Target, an acyl carrier protein from an unclassified Streptomyces (possibly a single domain of it): MTDLDRSTLLDQLLRYVREELATGVPSDLITADSQLLELGVLDSVRTARLLAHIRTTYGVRVPPVHMTGEHFRTPATITDLILRLGSQTASL

Starting nanobody: QVQLQESGGGLVQAGGSLRLSCAASGSLSDVLLMGWYRQAPGKQRELVAAITSGGKLLYANSVKGRFTISRDNAANTVYLQMNSLKPEDTAVYYCNVRKALGPLDYIDYWGQGTQVTVSS

A model of the two together, with the target as the first chain:
Amino acid sequence: MTDLDRSTLLDQLLRYVREELATGVPSDLITADSQLLELGVLDSVRTARLLAHIRTTYGVRVPPVHMTGEHFRTPATITDLILRLGSQTASL
Amino acid sequence: QVQLQESGGGLVQAGGSLRLSCAASGSLSDVLLMGWYRQAPGKQRELVAAITSGGKLLYANSVKGRFTISRDNAANTVYLQMNSLKPEDTAVYYCNVRKALGPLDYIDYWGQGTQVTVSS
């Protein structure tokens, strides 16, 4: 099943974060605007796991230049990055 | 390096109150969050309450309305006021400071923990 819009992608990402990355953090504290570094959801290892998930699930490879605190701050900003990078590939 | 010293734990009857204190010292630059976690026997350590560097307050649903987190910036101390305590609140309470190590990494510092026991 391929994600076709922003809200669907965001919901899928939130589910992945809550289920796979967020040990010891109540799921209700993880929303679209939650700062993932503050909550201890992302570190170097879990960021690598997230990047692999994005590649295998959405076919999007995040270049190192885009691996920034700004782009990975929240589930919403990560969603927007995935959409932008997927759109760039599609508009060749 | 950050050092954390908790105090204020103890034995209390259900419905009672306790106030936990955590004094932080050492290198306190780049702090993302200060707060409290707890761990009951056989359970994972879980977030109870925290204050982010931006001043946002976070509470687990199980403690909302009963627990209040606050900070004294001059003393680098955080407090957890625990009211209406229940036996289910029985746990070791750990002070936590989270510091950024880079844009996508962090380190947690932990206190030694203080026991809170709520009898029925």
């Amino acid at each position: 099943m391929t994600d076709l819009d922003r809200s669907t992608l965001l919901d899928q990402l939130l589910r992945y974060v809550r289920e796979e990355l967020a040990t010891g953090v109540p799921s209700d504290l993880i929303t679209a605007d939650s700062q993932l570094l503050e909550l201890g959801v992302l570190d170097s290892v879990r960021t690598a796991r997230l990047l692999a998930h994005i590649r295998t699930t959405y076919g999007v490879r995040v270049p190192p230049v885009h691996m920034t605190g700004e782009h990975f701050r929240t589930p919403a900003t990560i969603t927007d990055l995935i959409l932008r990078l997927g759109s760039q590939t599609a508009s060749l | 390096q950050v050092q954390l010293q908790e105090s204020g734990g103890g034995l209390v009857q259900a419905g009672g109150s306790l106030r936990l204190s955590c004094a932080a010292s050492g290198s306190l630059s780049d702090v993302l969050l200060m707060g409290w976690y707890r761990q009951a026997p056989g359970k994972q350590r879980e977030l109870v309450a925290a204050i982010t560097s931006g001043g946002k307050l976070l509470y687990a649903n199980s403690v909302k309305g009963r627990f209040t987190i606050s900070r004294d910036n001059a003393a680098n101390t955080v407090y957890l006021q625990m009211n209406s305590l229940k036996p289910e609140d029985t746990a070791v309470y750990y002070c936590n400071v989270r510091k950024a190590l880079g844009p996508l990494d962090y380190i947690d510092y932990w206190g030694q923990g203080t026991q809170v026991t709520v009898s029925s």

The site took in target L37, E38 and L39, the loop from G40 to D43, the helix beginning at S44, and a patch around M67 and F72. The nanobody's CDR1 and CDR2 met target E38, CDR3 stretched from there to F72, and the framework reached target G24 and D28. Numbering is sequential along each chain, with no antibody scheme applied.

Every structure and outcome here is a model's prediction, not an experimental result. Each candidate was made by changing the incumbent, the best nanobody up to that point.

With L104V/Y106F in CDR3, binding was likely to be poorer. Binder L104 had rested against target M67 and F72 and made a backbone hydrogen bond with target S44, whereas the shorter valine kept only F72. Binder F106 retained the tyrosine's packing but lost its hydrogen bond to the target G40 backbone. The starting design remained the incumbent.

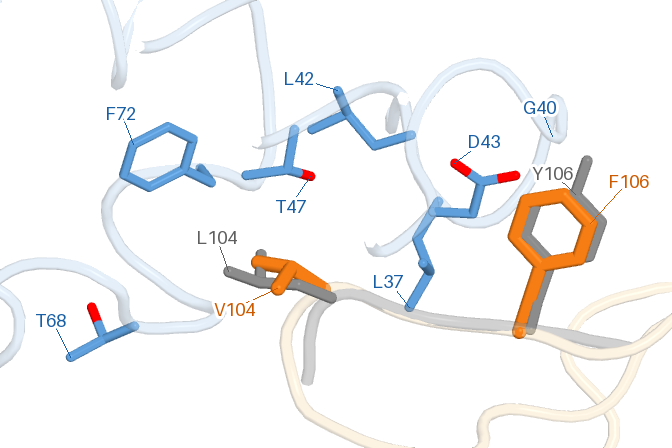
L104V/Y106F beside target L37, D43 and F72, with old side chains in gray, new ones in orange and target residues in blue. Throughout, dashed lines are the polar contacts of just the one model drawn; the text follows the consensus of the predictions, so the two can differ.

Once R98S/D105Q was in CDR3, predicted affinity was far lower, and the model could not place the nanobody reliably. Binder R98 had hydrogen-bonded to the backbone of target E38 and L39, and binder D105 to target S44. Serine has neither arginine's reach nor its charge, a plausible cause, although the changes were not separated.

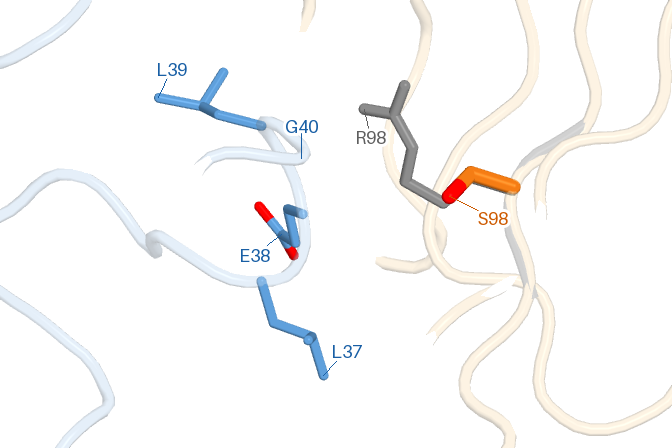
R98S, laid onto the incumbent's pose, near target E38, L39 and G40.

Judged against the incumbent, G102E/L104E conferred greatly diminished predicted binding. No dependable pose emerged. Binder G102 had only grazed target L37, but L104 had covered the greasy target M67 and F72, where a carboxylate would probably be costly to bury. The added negative charge may also have been unwelcome near target E38 and D43.

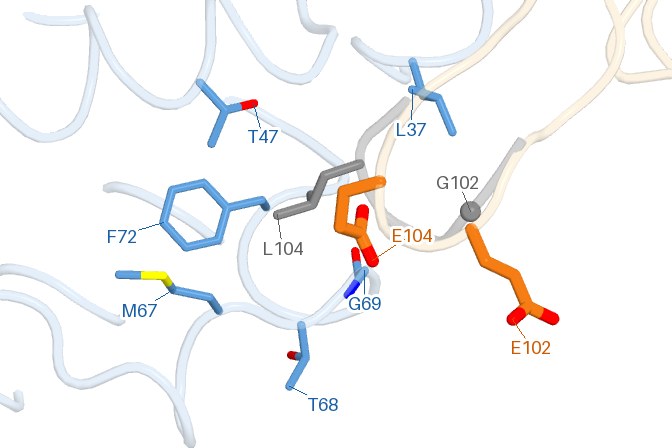
G102E/L104E with target L37, M67 and F72.

With Y59M/Y106F, binding was expected to be better, and this candidate became the incumbent. In CDR2, binder M59 brushed target L29 as lightly as the tyrosine had. Binder F106 stayed against target L37, G40, L42 and D43 without the G40 hydrogen bond, suggesting that the ring mattered more than the hydroxyl. A salt bridge also appeared between binder K56 and target E38. Neither change could be credited alone.

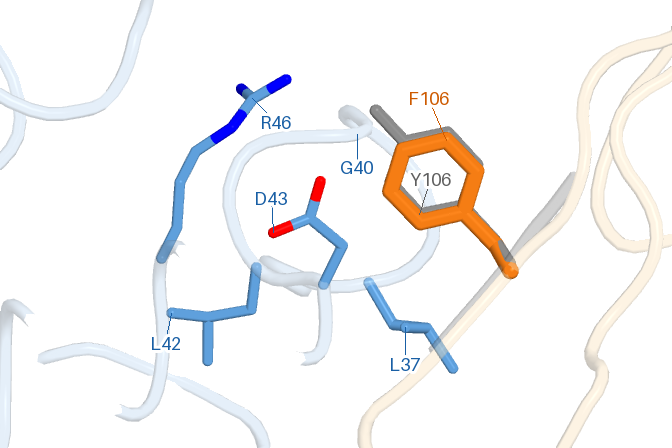
Y106F against target L37, G40, L42 and D43.

Once K56R/F106Y was in the sequence, computed affinity was lower. In CDR2, binder R56 preserved the salt bridge to target E38, while Y106 recovered the hydrogen bond to target G40 and added another to target R46. These contacts did not explain the decline, and the pair was dropped.

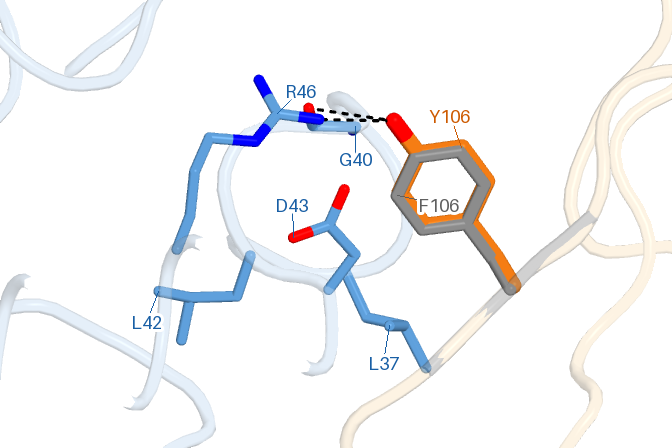
F106Y with target G40, D43 and R46.

Against the incumbent, M59Y/L104F left predicted binding about the same. Binder Y59 only skimmed target D28 and L29. The larger F104 extended the leucine's contacts with target M67 and F72 to T47 and T68, and restored the backbone hydrogen bond with target S44. However, binder K56 lost its salt bridge, and binder D105 lost its hold on target D43 and S44. Gains and losses may have cancelled, and the incumbent stayed.

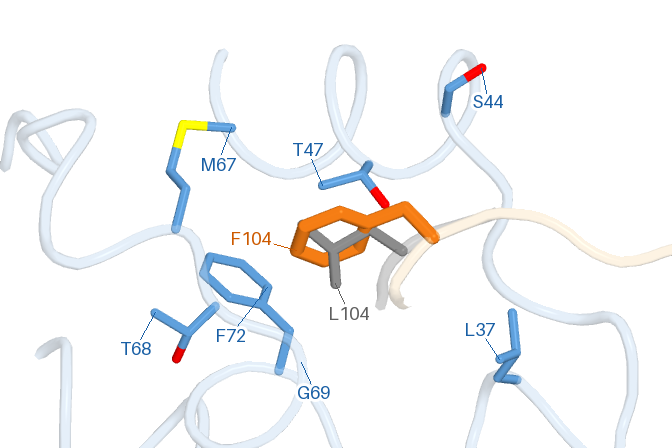
L104F among target S44, T47, M67, T68 and F72.

With L32E/L104F, binding was likely to be far poorer, and the model found no convincing placement. In CDR1, binder L32 had lain against target L37 and E38. Since F104 had just been accommodated, suspicion fell on the glutamate, which replaced a hydrophobic contact with a negative charge beside an acidic target residue.

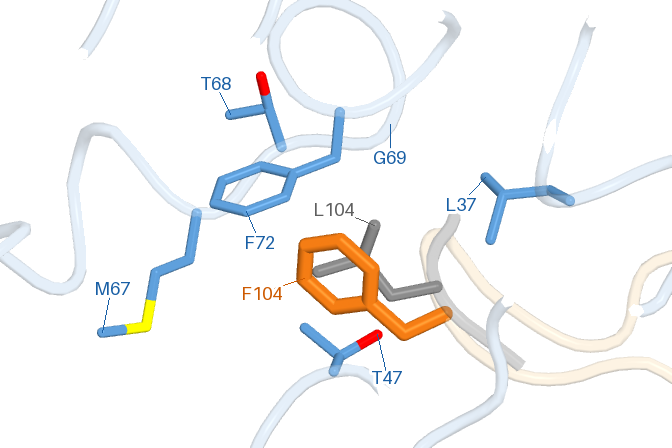
L104F near target T47, M67 and F72.

Once L104F/D105S was in CDR3, predicted affinity was higher, giving a new incumbent. Binder F104 again spread over target T47, M67, T68 and F72 and bonded to the S44 backbone. Binder S105 gave up the aspartate's contacts with target D43 and S44 and just grazed target L37. The K56 salt bridge disappeared, as did F106's contacts with target L42 and D43. Fuller coverage of the hydrophobic patch, perhaps helped by removing an acid beside target D43, may have outweighed those losses.

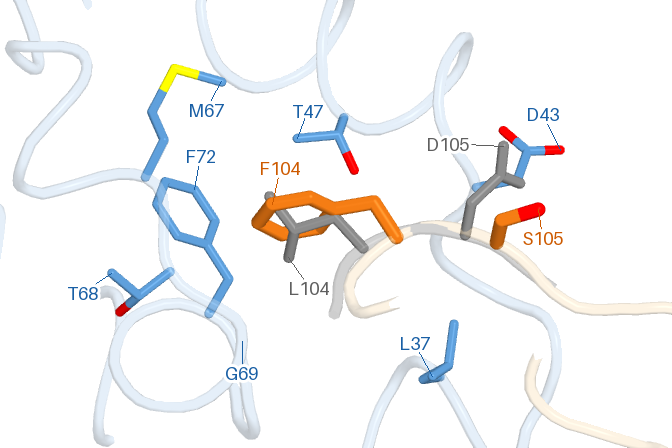
L104F/D105S with target L37, D43, M67 and F72.

Relative to that incumbent, P103G/S105Y conferred much weaker predicted binding. Binder Y105 reached target S44 and F104 met target D43, but G103 lost the proline's faint contact with target G69. Binder R98 also came away from target G40, and framework E46 from target G24. Glycine may have loosened CDR3, or the bulky tyrosine may have displaced it.

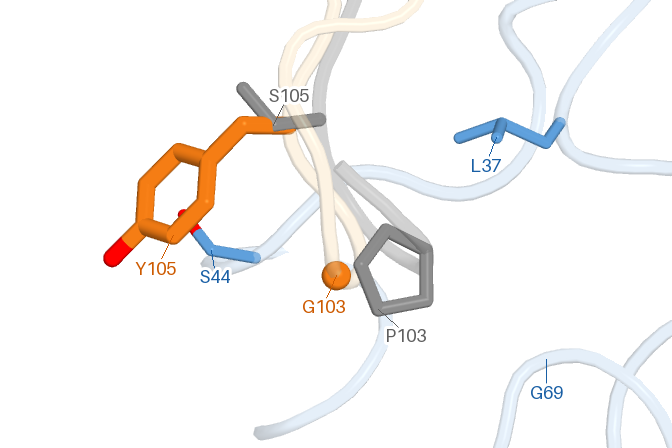
P103G/S105Y near target L37, S44 and G69.

With T52V alone in CDR2, binding was expected to be better, and the change was carried forward. Valine sat against target E38 as threonine had, but the neighboring binder S53 now hydrogen-bonded to E38 through both backbone and side chain. Swapping a hydroxyl for a methyl preserves the branched shape, and may have left the glutamate better placed to pair with the serine.

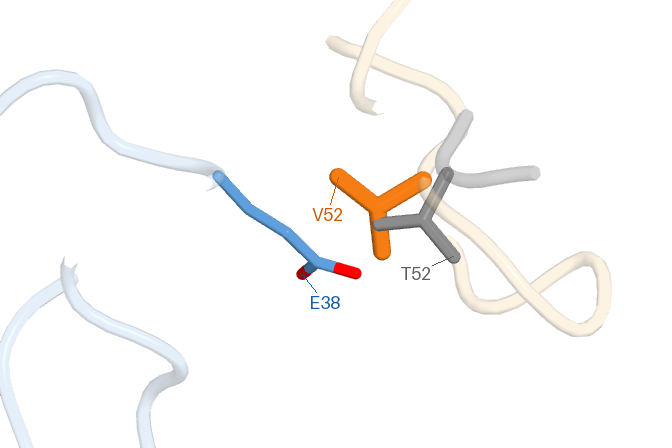
T52V beside target E38.

Once F104I/S105N was in CDR3, computed affinity was far lower. Binder I104 kept target T47 and F72 but lost M67, T68 and the backbone bond with S44. Binder N105 picked up target D43 and the S44 backbone, and F106 regained target L42 and D43. Farther off, binder L32 and the S53 backbone lost target E38, and framework L47 lost target L29. The branched isoleucine may have filled the patch poorly, shifting the whole nanobody.

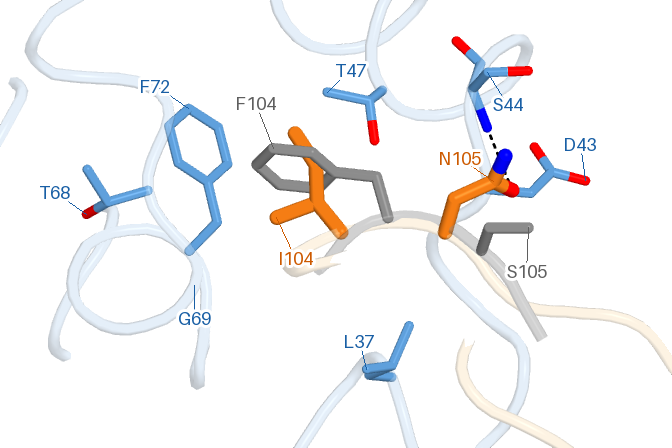
F104I/S105N with target D43, S44, T47 and F72.

Compared with the incumbent, P103L/F104N sharply diminished predicted binding. The model settled on no trustworthy pose. Binder P103 had made only glancing contact with target L37 and G69, though its ring may have shaped the loop. A small polar asparagine was probably a poor substitute for F104 against target M67 and F72.

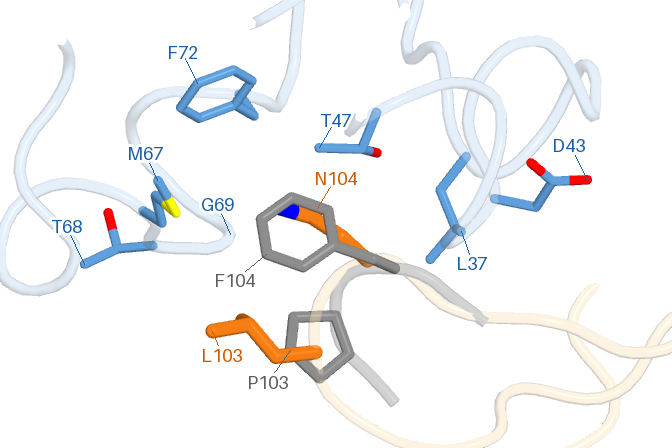
P103L/F104N near target L37, M67, G69 and F72.

With L33R in CDR1, binding was likely to be far poorer, and the pose was again uncertain. Binder L33 had scarcely met target E38, so lost contacts did not explain the result. Despite its complementary charge, arginine may have been too long or too polar for this position.

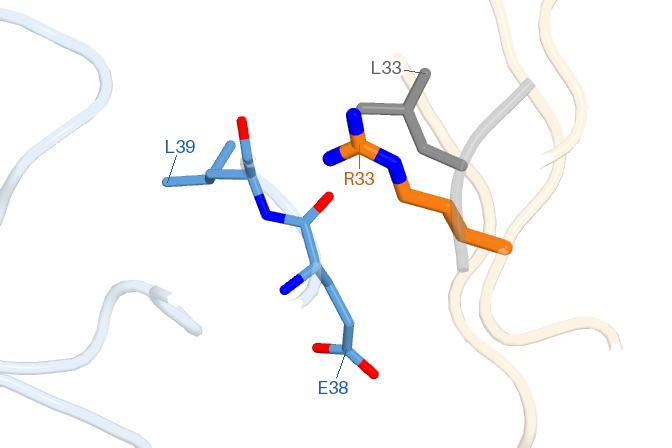
L33R near target E38 and L39.

Once L58A was in CDR2, predicted affinity was lower. Alanine, like leucine, made only marginal contact with target L29 and L39. The binder S53 backbone switched from target E38 to Q35, while binder L33 gained target L39 and F106 gained target D43. The leucine may have helped position CDR2 over E38.

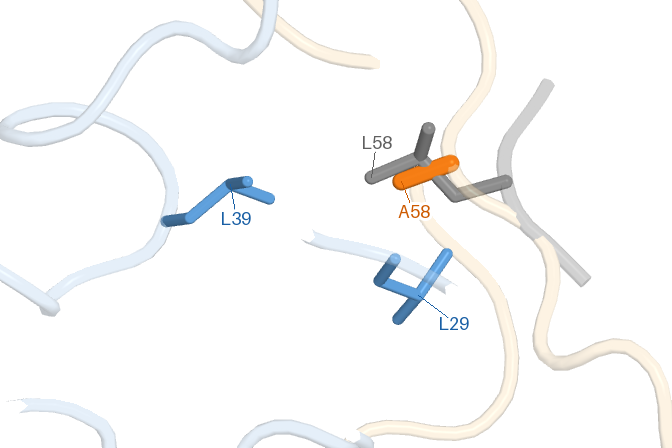
L58A with target L29 and L39.

Judged against the incumbent, the reversion F104L conferred diminished predicted binding. Leucine held only target F72, giving up T47, M67, T68 and the S44 backbone bond, and binder S53 lost its hydrogen bonds to target E38. New contacts from binder A60 to target P26 and from F106 to target L42 evidently did not compensate. As a lone change, this showed that phenylalanine itself was preferred at 104 in this background.

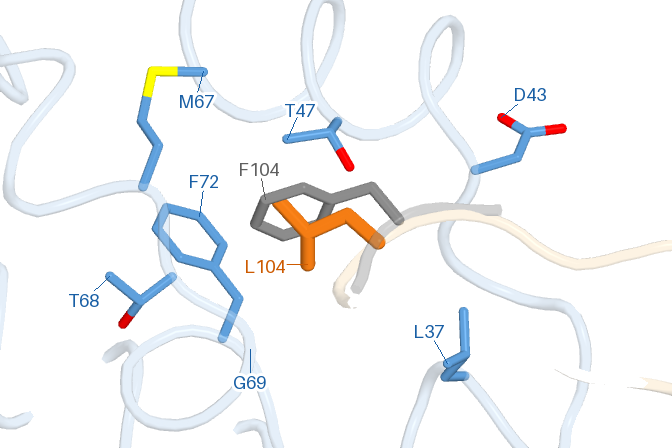
F104L among target T47, M67, T68 and F72.

With L33K/S53P, binding was expected to be far poorer. Binder K33 lay against target E38 without forming a salt bridge. Binder P53 had no stable target contact, and R98 left target G40. Proline lacks both a backbone NH and a hydroxyl, so it could not reproduce the serine's hydrogen bonds to E38. The lysine may also have contributed, given the result with L33R.

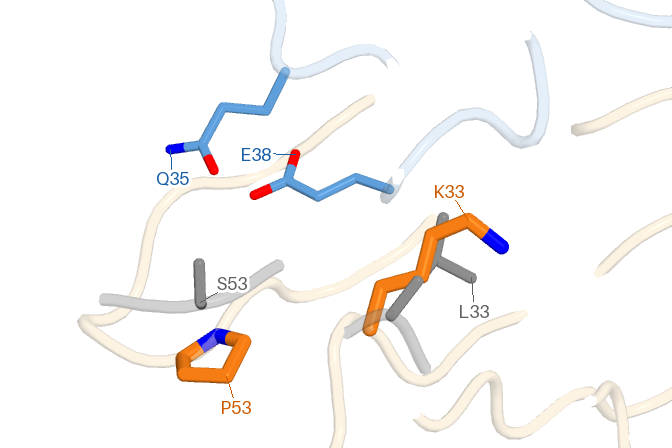
L33K/S53P near target Q35 and E38.

Once V52N/F106Q was in the sequence, computed affinity was lower. Binder N52 hydrogen-bonded to target E38 and R98 moved against it, but S53 lost its bonds there, as though the asparagine had competed for the glutamate. Binder Q106 kept target L37 and traded the ring's contact with target G40 for a hydrogen bond to the L42 backbone. The pair was not kept.

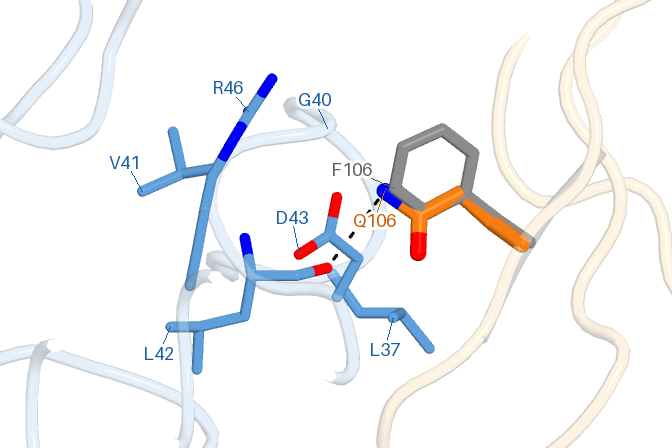
F106Q with target L37, G40 and L42.

The best design overall carried T52V/Y59M/L104F/D105S/Y106F. It had a confidently modelled interface and was predicted to bind far better than the start.

Final nanobody: QVQLQESGGGLVQAGGSLRLSCAASGSLSDVLLMGWYRQAPGKQRELVAAIVSGGKLLMANSVKGRFTISRDNAANTVYLQMNSLKPEDTAVYYCNVRKALGPFSFIDYWGQGTQVTVSS

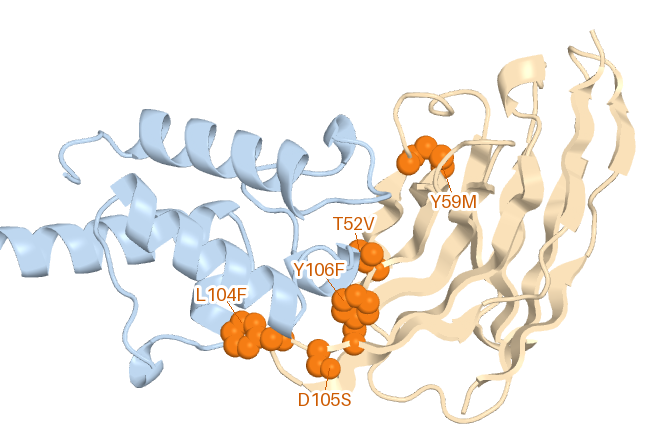
The final complex, with the target in pale blue, the nanobody in pale orange and side chains that differ from the start as orange spheres.

The predictions favored phenylalanine at binder 104, covering target T47, M67, T68 and F72 while its backbone bonded to S44. Around target L37 to G40, they favored hydrophobic L32 and V52, a hydrogen-bonding S53, the long R98 reaching the backbone, and an aromatic ring at 106. Binder framework residues E46, L47 and N61 completed the interface along target G24, D28 and L29. A small serine at 105 and methionine at 59 accompanied gains but were never tested alone.

The predictions disfavored arginine at binder 33, alanine at 58 and a return to leucine at 104. On the weaker evidence of paired changes, they also disfavored other small or polar residues at 104, acids at 32 or 102, lysine at 33, proline at 53, and replacing R98 or P103. Extra hydrogen bonds did not reliably help, and the better candidates combined hydrophobic coverage with a well-placed polar partner for target E38.